Mutating an antibody Fv against a Listeria helix-turn-helix protein

The starting design was an antibody Fv, a pair of heavy and light variable domains, with no reliably predicted way of sitting on its target. That target was a helix-turn-helix domain-containing protein from Listeria, and the sequence used may represent just one domain. All structures and binding outcomes described here came from computational prediction, not from measurement.

Target sequence: MPAVLVKEKISTVIEKKGLKKKYVANKLGITPETFGRKLNKPNTFSAMQIASLVEVLGVPIEALDFEVKNF

Starting design: VH: EVQLVESGGGLVQPGGSLRLSCAASGYTFSTYDINWVRQAPGKGLEWVGWIDPGDSDTTYAADFKRRFTFSLDTSKSTAYLQMNSLRAEDTAVYYCAKEPDGYNSPHGSLDVWGQGTLVTVSS VL: DIQLTQSPSSLSASVGDRVTITCSASQDVGKGLNWYQQKPGKAPKVLIYFATSLQSGVPSRFSGSGSGTDFTLTISSLQPEDFATYYCQQGRFQPYTFGQGTKVEIK

The two are predicted to dock like this:
Amino acid sequence: MPAVLVKEKISTVIEKKGLKKKYVANKLGITPETFGRKLNKPNTFSAMQIASLVEVLGVPIEALDFEVKNF
Amino acid sequence: EVQLVESGGGLVQPGGSLRLSCAASGYTFSTYDINWVRQAPGKGLEWVGWIDPGDSDTTYAADFKRRFTFSLDTSKSTAYLQMNSLRAEDTAVYYCAKEPDGYNSPHGSLDVWGQGTLVTVSS
Amino acid sequence: DIQLTQSPSSLSASVGDRVTITCSASQDVGKGLNWYQQKPGKAPKVLIYFATSLQSGVPSRFSGSGSGTDFTLTISSLQPEDFATYYCQQGRFQPYTFGQGTKVEIK
Repeated sequence: MPAVLVKEKISTVIEKKGLKKKYVANKLGITPETFGRKLNKPNTFSAMQIASLVEVLGVPIEALDFEVKNF
Repeated sequence: EVQLVESGGGLVQPGGSLRLSCAASGYTFSTYDINWVRQAPGKGLEWVGWIDPGDSDTTYAADFKRRFTFSLDTSKSTAYLQMNSLRAEDTAVYYCAKEPDGYNSPHGSLDVWGQGTLVTVSS
Repeated sequence: DIQLTQSPSSLSASVGDRVTITCSASQDVGKGLNWYQQKPGKAPKVLIYFATSLQSGVPSRFSGSGSGTDFTLTISSLQPEDFATYYCQQGRFQPYTFGQGTKVEIK
């Protein structure tokens, strides 16, 4: 693992990995609509969903940005 | 009963634009992703990208991202491919093709194809 | 991008022959490998999806095998209507990619 990682949005990592959002939602055991809402509020992913997300994306948890920011 | 019909191909000069249509029938349009695939004369198949008619999510192959745009008219059950800044190497038959449910099926097959529409880019 | 290499590029066979076409992927695609038939002037038609599943309406003489990086399409008894070009395609990861094609000629 690199000593310094730049965190990326979960949706950006999904796109870079060549996966569809709805396929990832299925792997987390949730509907595409629920997945879309959680992508907008990543702090709402459960520990089990985060584990599944890391597994399906094949990246360390540290590479993913789970922060919710108001702009 | 499921059918896809492409239209809008033709002769266009380099630097020109053209919009292709893919009219779908025999199924609920919003259910399945529409892919665009092209084939240059005498060559193999090249994936252009897809659009999800359910939420308008899109992915483009890297070579097309800036010049090609997908869109939809759901009232006509039709997908569009807008091609801009056309080049001679864009000369091809353009197909639209549907894939089965991407939620449950991670294998991205193209189970129904249109017959294709020819785009010729020539001075 | 995942490269798919088909072998052979072309072949000539007699009616009744067993024909085997291979597809090698540059990366593991699991079972996300599909096979298509294309006749001159026509759109491709899916034969096999998910590496081994026969598409509805496709004759049972067609079969697919393999997973990971090495895949095979088999025609158990070649028929005159099987003259065509065959393509493999991976749909596990975007961009979707196709093999270069295998042309099958019937004597």

Residues are numbered sequentially along each chain, and antibody residues are marked heavy or light. Each new design was made from, and compared with, the best one so far, called the working design.

The first design combined heavy S105L and heavy G108L in CDR-H3, the third binding loop of the heavy chain, and it was about level with the start by the score. Two small residues became larger and hydrophobic, but the Fv still had no dependable placement, so no contacts could be assigned. Neither mutation was kept.

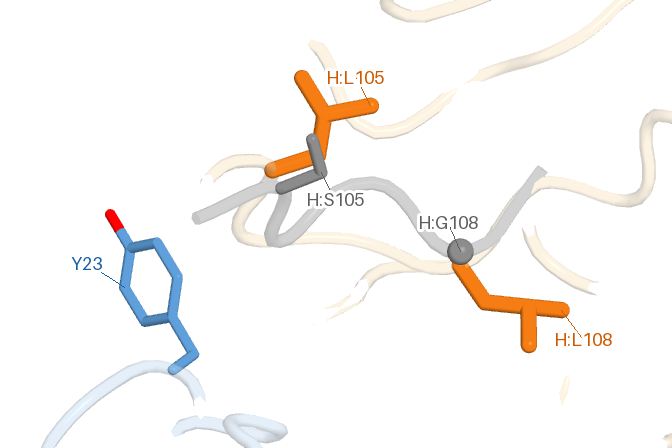
Heavy S105L and G108L near target Y23, with the old binder laid onto the new pose; in the close-ups, old side chains are gray, new ones orange and target residues blue. Here and below, any dashes link polar atoms that lie close in one sampled model; the text counts only contacts that most of the models share.

Heavy S105L was then tried alone, and the score again hardly moved. Exchanging this hydroxyl group for a nonpolar side chain left the binding position as uncertain as before. The starting sequence remained the working design.

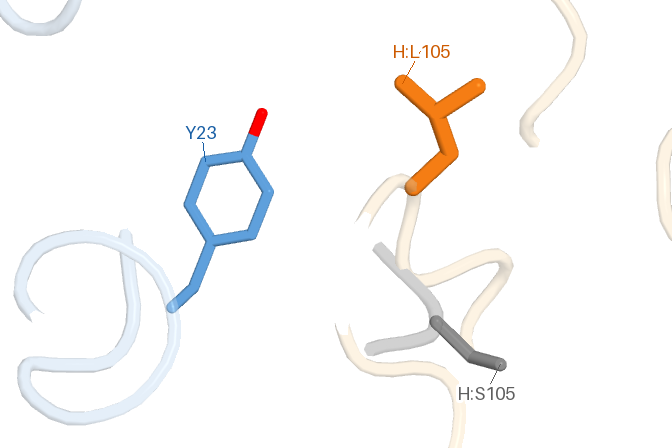
Heavy S105L near target Y23, with the old binder laid onto the new pose.

The next design paired heavy P100L with heavy H107F, both in CDR-H3, and was far superior by the score. The Fv now had a defined position, yet neither new residue touched the target consistently, so direct contacts did not explain the gain. Replacing proline frees the backbone, and phenylalanine is less polar than histidine, so either might have helped the loop take a suitable shape. This became the working design. In it, heavy D33 formed salt bridges with target K20 and K22, and heavy N104 hydrogen-bonded to target N26.

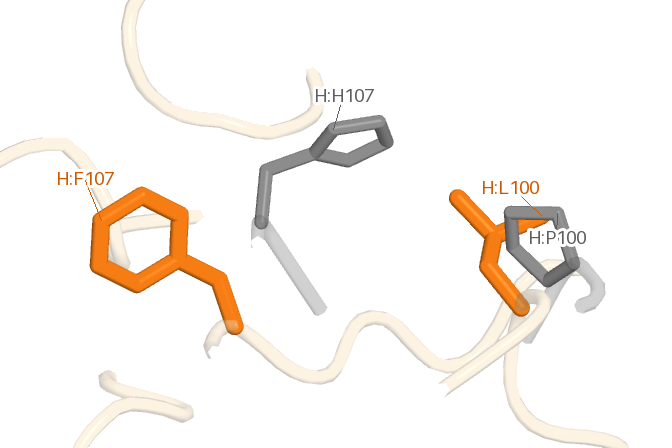
Heavy P100L and H107F, with no target residue close enough to be drawn.

Heavy G102P and heavy S105L, introduced together in CDR-H3, gave a design that was far inferior by the score. Heavy G102 had only grazed target K22 and Y23, whereas the proline packed against K22. Position 105 brushed target Y23 as either serine or leucine. These contacts offered no clear reason for the decline, and they showed that added packing need not improve a design. The pair was not retained.

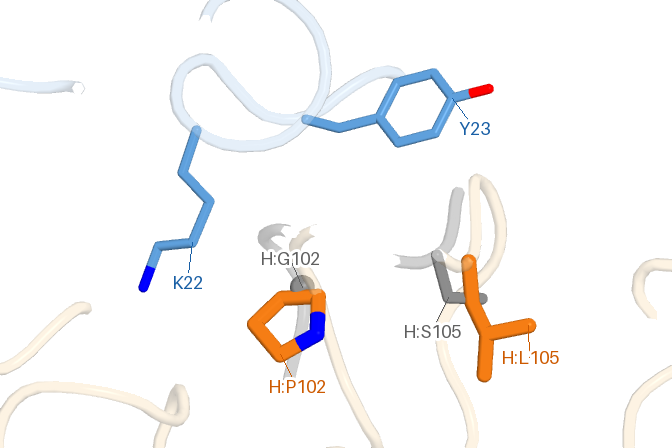
Heavy G102P and S105L with target K22 and Y23.

A design carrying heavy L100P and heavy N104D also proved far inferior by the score. Position 100 made no lasting contact as either residue, and heavy D104 kept the asparagine's hydrogen bond to target N26. Since the earlier gain had come with the removal of this same proline, its return may have restricted CDR-H3 unfavorably. The new negative charge at 104 could also have contributed. The working design was unchanged.

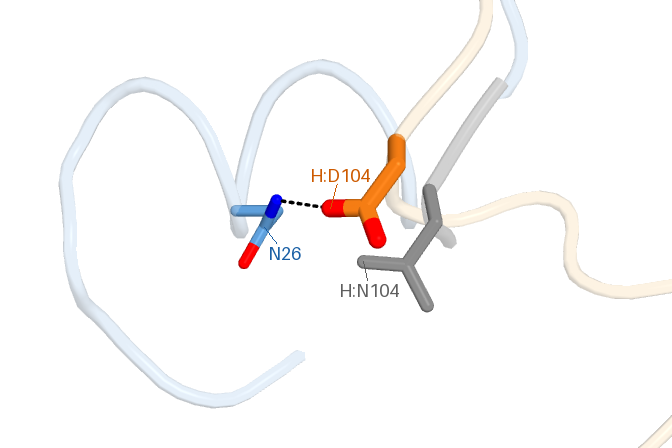
Heavy N104D with target N26.

The next design brought together heavy D33E in CDR-H1, heavy G102P and S105L in CDR-H3, and light G30I in CDR-L1. By the score it was superior. Heavy E33 kept the salt bridges to target K20 and K22 with a side chain one carbon longer. Heavy P102 packed on target K22 and now also made a backbone-to-backbone hydrogen bond with target Y23. Heavy L105 lay lightly against target K20 and Y23, while light position 30 had no regular contact before or after.

Neighboring residues adjusted as well. Heavy E99 packed against target K20, heavy P106 formed a backbone-to-backbone hydrogen bond with that lysine, and heavy F107 settled on target G18, although light F93 lost its packing on target K17. The two CDR-H3 mutations had fared badly as a pair, so heavy D33E, light G30I or both evidently changed the outcome. Perhaps the longer acid let the loop seat more closely, but no design isolated it. All four mutations were carried forward.

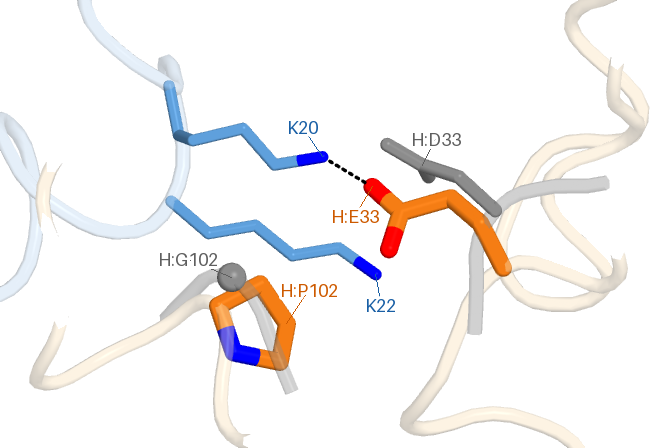
Heavy D33E and G102P with target K20 and K22.

Heavy N104T left the score essentially unchanged. The asparagine had hydrogen-bonded to target N26, whereas the shorter threonine lost that bond and only skimmed target Y23. The bond therefore seemed dispensable in this setting. The working design kept its asparagine.

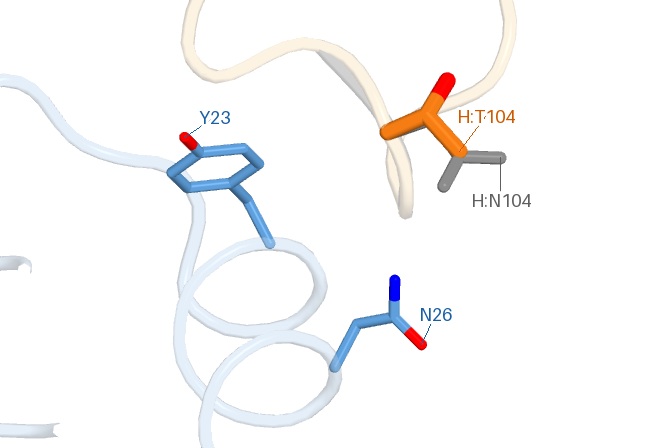
Heavy N104T with target Y23 and N26.

With heavy T31I in CDR-H1, the design was again neither superior nor inferior. Both residues hydrogen-bonded to target K22 through their backbone, which probably explains why a polar side chain could give way to a nonpolar one with so little effect. The mutation was not adopted.

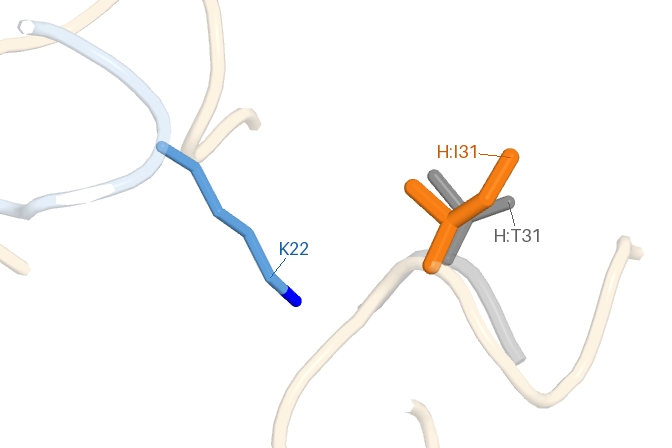
Heavy T31I with target K22.

Heavy Y32P in CDR-H1 was combined with heavy Y103Q, N104Y and P106V in CDR-H3, and the result was far inferior by the score. Heavy Y103 had packed against target K22, N26 and P32 and made a backbone hydrogen bond to N26, and the glutamine maintained none of this. Heavy positions 32 and 104 also lost touch with the target. Heavy V106 still packed on target Y23 but lacked the backbone bond to target K20.

The whole Fv shifted, giving up the contacts of heavy E99, P102 and F107 with target K20, Y23 and G18, respectively. In exchange, heavy K65 formed a salt bridge with target E15, light F93 packed on target L19, and light Q94 made a backbone bond with target G18. These apparently could not replace the hold of CDR-H3, though no single mutation could be blamed. The design was discarded.

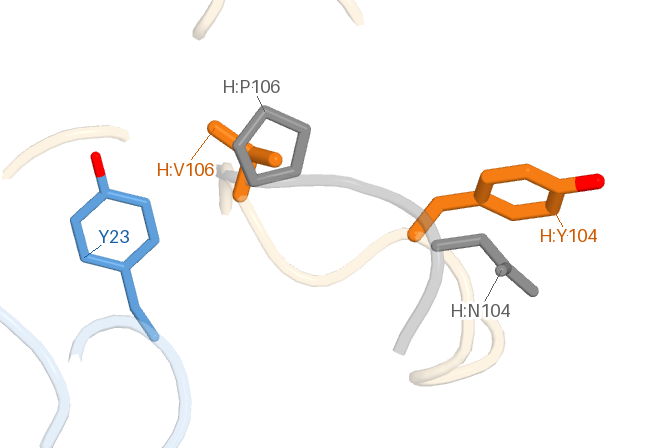
Heavy P106V and N104Y near target Y23, with the old binder laid onto the new pose.

Next came heavy T31D with light R92Q in CDR-L3, a pairing that the score rated far inferior. Heavy D31 preserved the backbone bond to target K22. Light R92 had hydrogen-bonded to the backbone of target K17 and packed on G18, but the glutamine made only glancing contact with them. Heavy E33 gained packing on target K20 and light F93 on target K17, while heavy E99 lost its packing and heavy P102 and P106 lost their backbone bonds.

Arginine has the reach and the positive charge to engage a backbone carbonyl near the end of a helix, so its removal may have loosened this edge of the interface. An effect of the added aspartate could not be excluded. Neither mutation was kept.

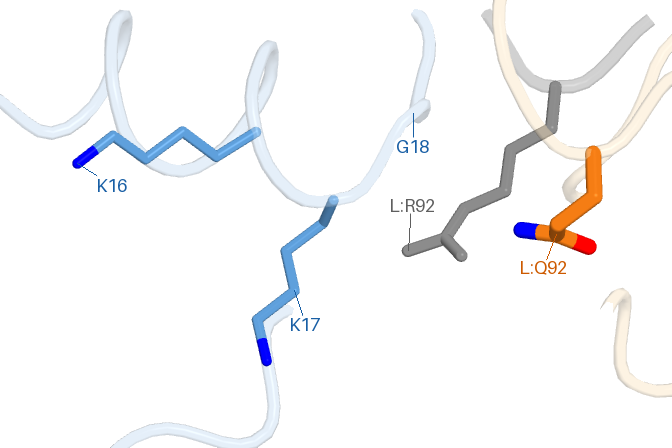
Light R92Q with target K16, K17 and G18.

Heavy G108L, made on its own, was superior by the score. Like the glycine, the leucine lay only at the fringe of target K20, and the contacts that changed were elsewhere. Heavy E99 traded its packing on target K20 for a salt bridge with K22, and so now paired with both lysines. Heavy E33 released target K22, and light F93 regained its packing on target K17. The leucine probably acted indirectly, by bracing a flexible part of CDR-H3. It had brought no gain alongside heavy S105L in the first design, which suggests that it needed a loop already in position. This became the working design.

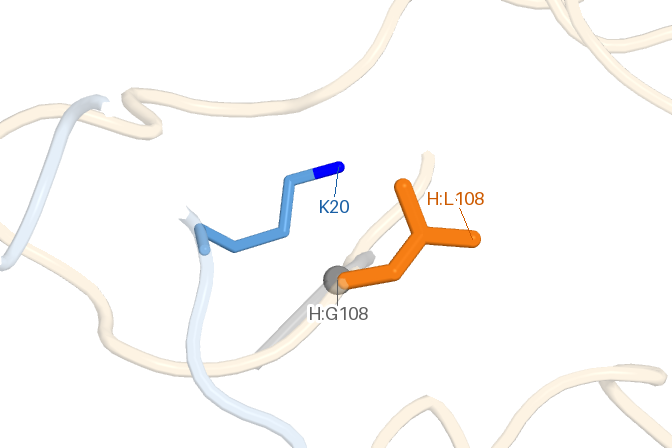
Heavy G108L with target K20.

A design with heavy Y32W, Y103W and F107Y and light Y96A came out inferior by the score. Heavy W32 grazed target K22 as the tyrosine had, and heavy Y107 still packed on target G18. Heavy W103 retained the contacts with target K22 and N26 but lost target P32. Light A96 gave up a faint contact with target K20, and light F93 no longer packed on target K17. The aromatic exchanges thus preserved much of the interface, and several small losses may have added up. The mutations were dropped.

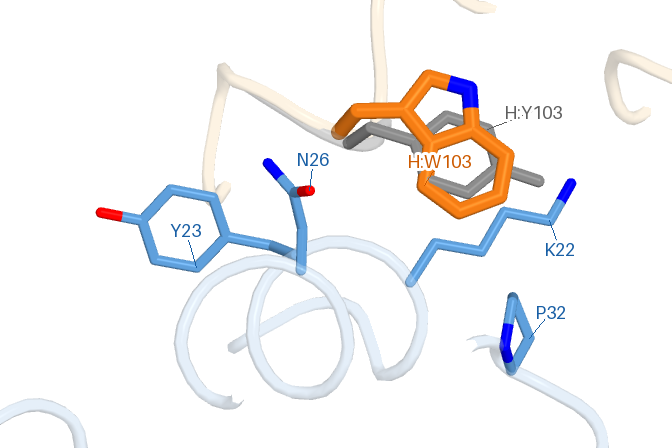
Heavy Y103W with target K22, Y23, N26 and P32.

The single mutation heavy E99Y made the design far inferior by the score. The glutamate had formed salt bridges with target K20 and K22, whereas the tyrosine merely packed on K20. Heavy E33 recovered its bridge to target K22 and heavy P102 gained packing on target K20, but these did not compensate. Two neighboring lysines most likely needed the negative charge, although the bulk of the ring may also have hurt. Heavy E99 was retained.

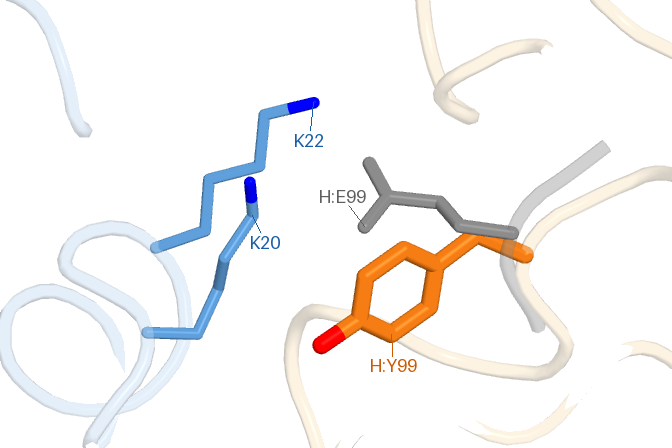
Heavy E99Y with target K20 and K22.

Heavy D52G in CDR-H2 was tested with heavy P102Q, heavy Y103D and light R92G, and the score placed this design far below the working one. The mutations removed the acid that paired with target K22, the proline that met target K22 and Y23, the ring that covered target K22, N26 and P32, and the arginine that held target K17 and G18. No reliable binding position remained, so the damage could not be apportioned. The working design stood.

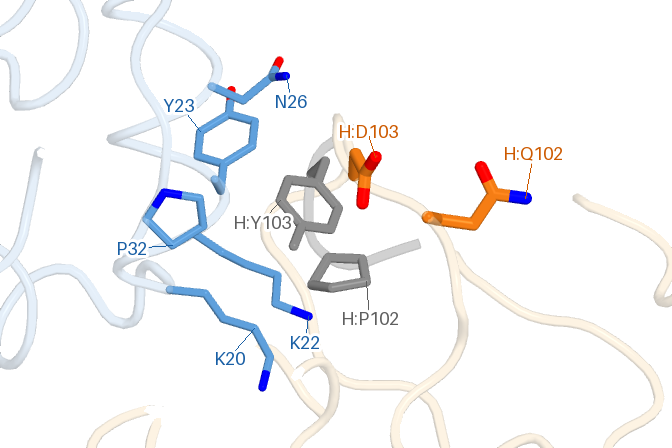
Heavy Y103D and P102Q with target K20, K22, Y23, N26 and P32.

Heavy P102I together with heavy F107V was likewise far inferior by the score. Heavy P102 had packed on target K22 and made a backbone bond with Y23, and heavy F107 had rested on target G18. With the replacements, the Fv could no longer be placed with confidence. Both new residues were hydrophobic, which suggests that shape mattered, whether the proline's rigid backbone, the phenylalanine's flat ring or both. The pair was rejected.

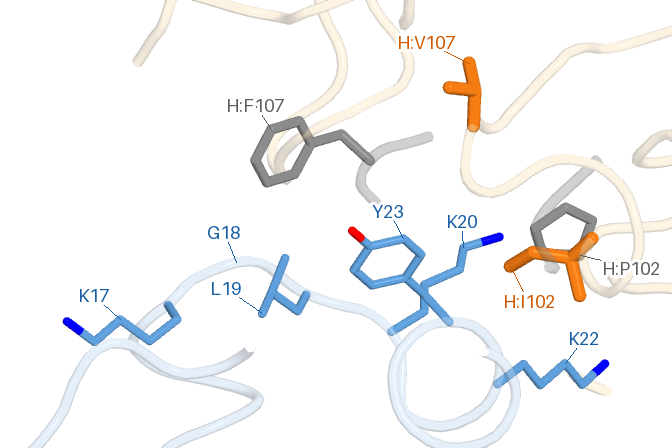
Heavy P102I and F107V with target K17, G18, L19, K20, K22 and Y23.

The best design overall carried heavy D33E, P100L, G102P, S105L, H107F and G108L and light G30I. It was far superior to the start by the score, and its interface was predicted with confidence.

Final design: VH: EVQLVESGGGLVQPGGSLRLSCAASGYTFSTYEINWVRQAPGKGLEWVGWIDPGDSDTTYAADFKRRFTFSLDTSKSTAYLQMNSLRAEDTAVYYCAKELDPYNLPFLSLDVWGQGTLVTVSS VL: DIQLTQSPSSLSASVGDRVTITCSASQDVIKGLNWYQQKPGKAPKVLIYFATSLQSGVPSRFSGSGSGTDFTLTISSLQPEDFATYYCQQGRFQPYTFGQGTKVEIK

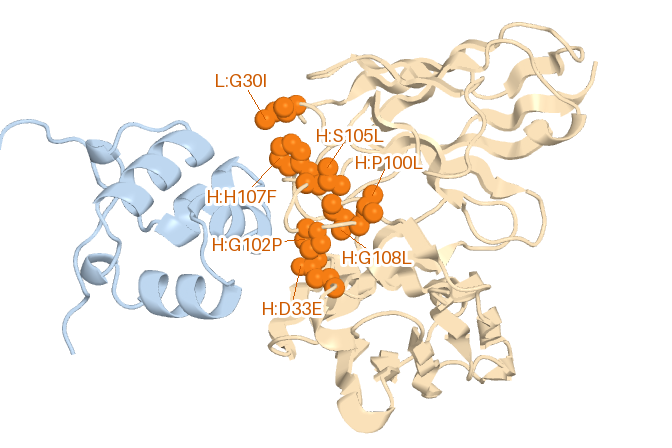
The whole final complex, with the target pale blue, the binder pale orange and side chains that differ from the start shown as orange spheres.

The predictions favored a binder that met target K20 and K22, on a short loop and the helix after it, with a cluster of acids. Heavy E99 bridged both lysines and had the clearest individual support, while heavy E33 paired with K20 and heavy D52 with K22. Around these charges, the favored CDR-H3 placed heavy P102 and P106 in backbone bonds with target Y23 and K20, and laid the ring of heavy Y103 across target K22, N26 and P32. At target K17 and G18, the predictions favored aromatic rings at heavy 107 and light 93 and an arginine at light 92, although these were never tested singly. Leucines at heavy 100 and 108 appeared to help with little direct contact, while heavy 31 tolerated isoleucine and heavy 104 threonine.

The changes to avoid, according to the predictions, were replacing the acid at heavy 99 with a neutral ring and making combinations that restored proline at heavy 100, stripped the rings from heavy 103 or 107, or shortened light R92. Extra hydrophobic bulk was predicted to help only where the rest of the loop already suited the target.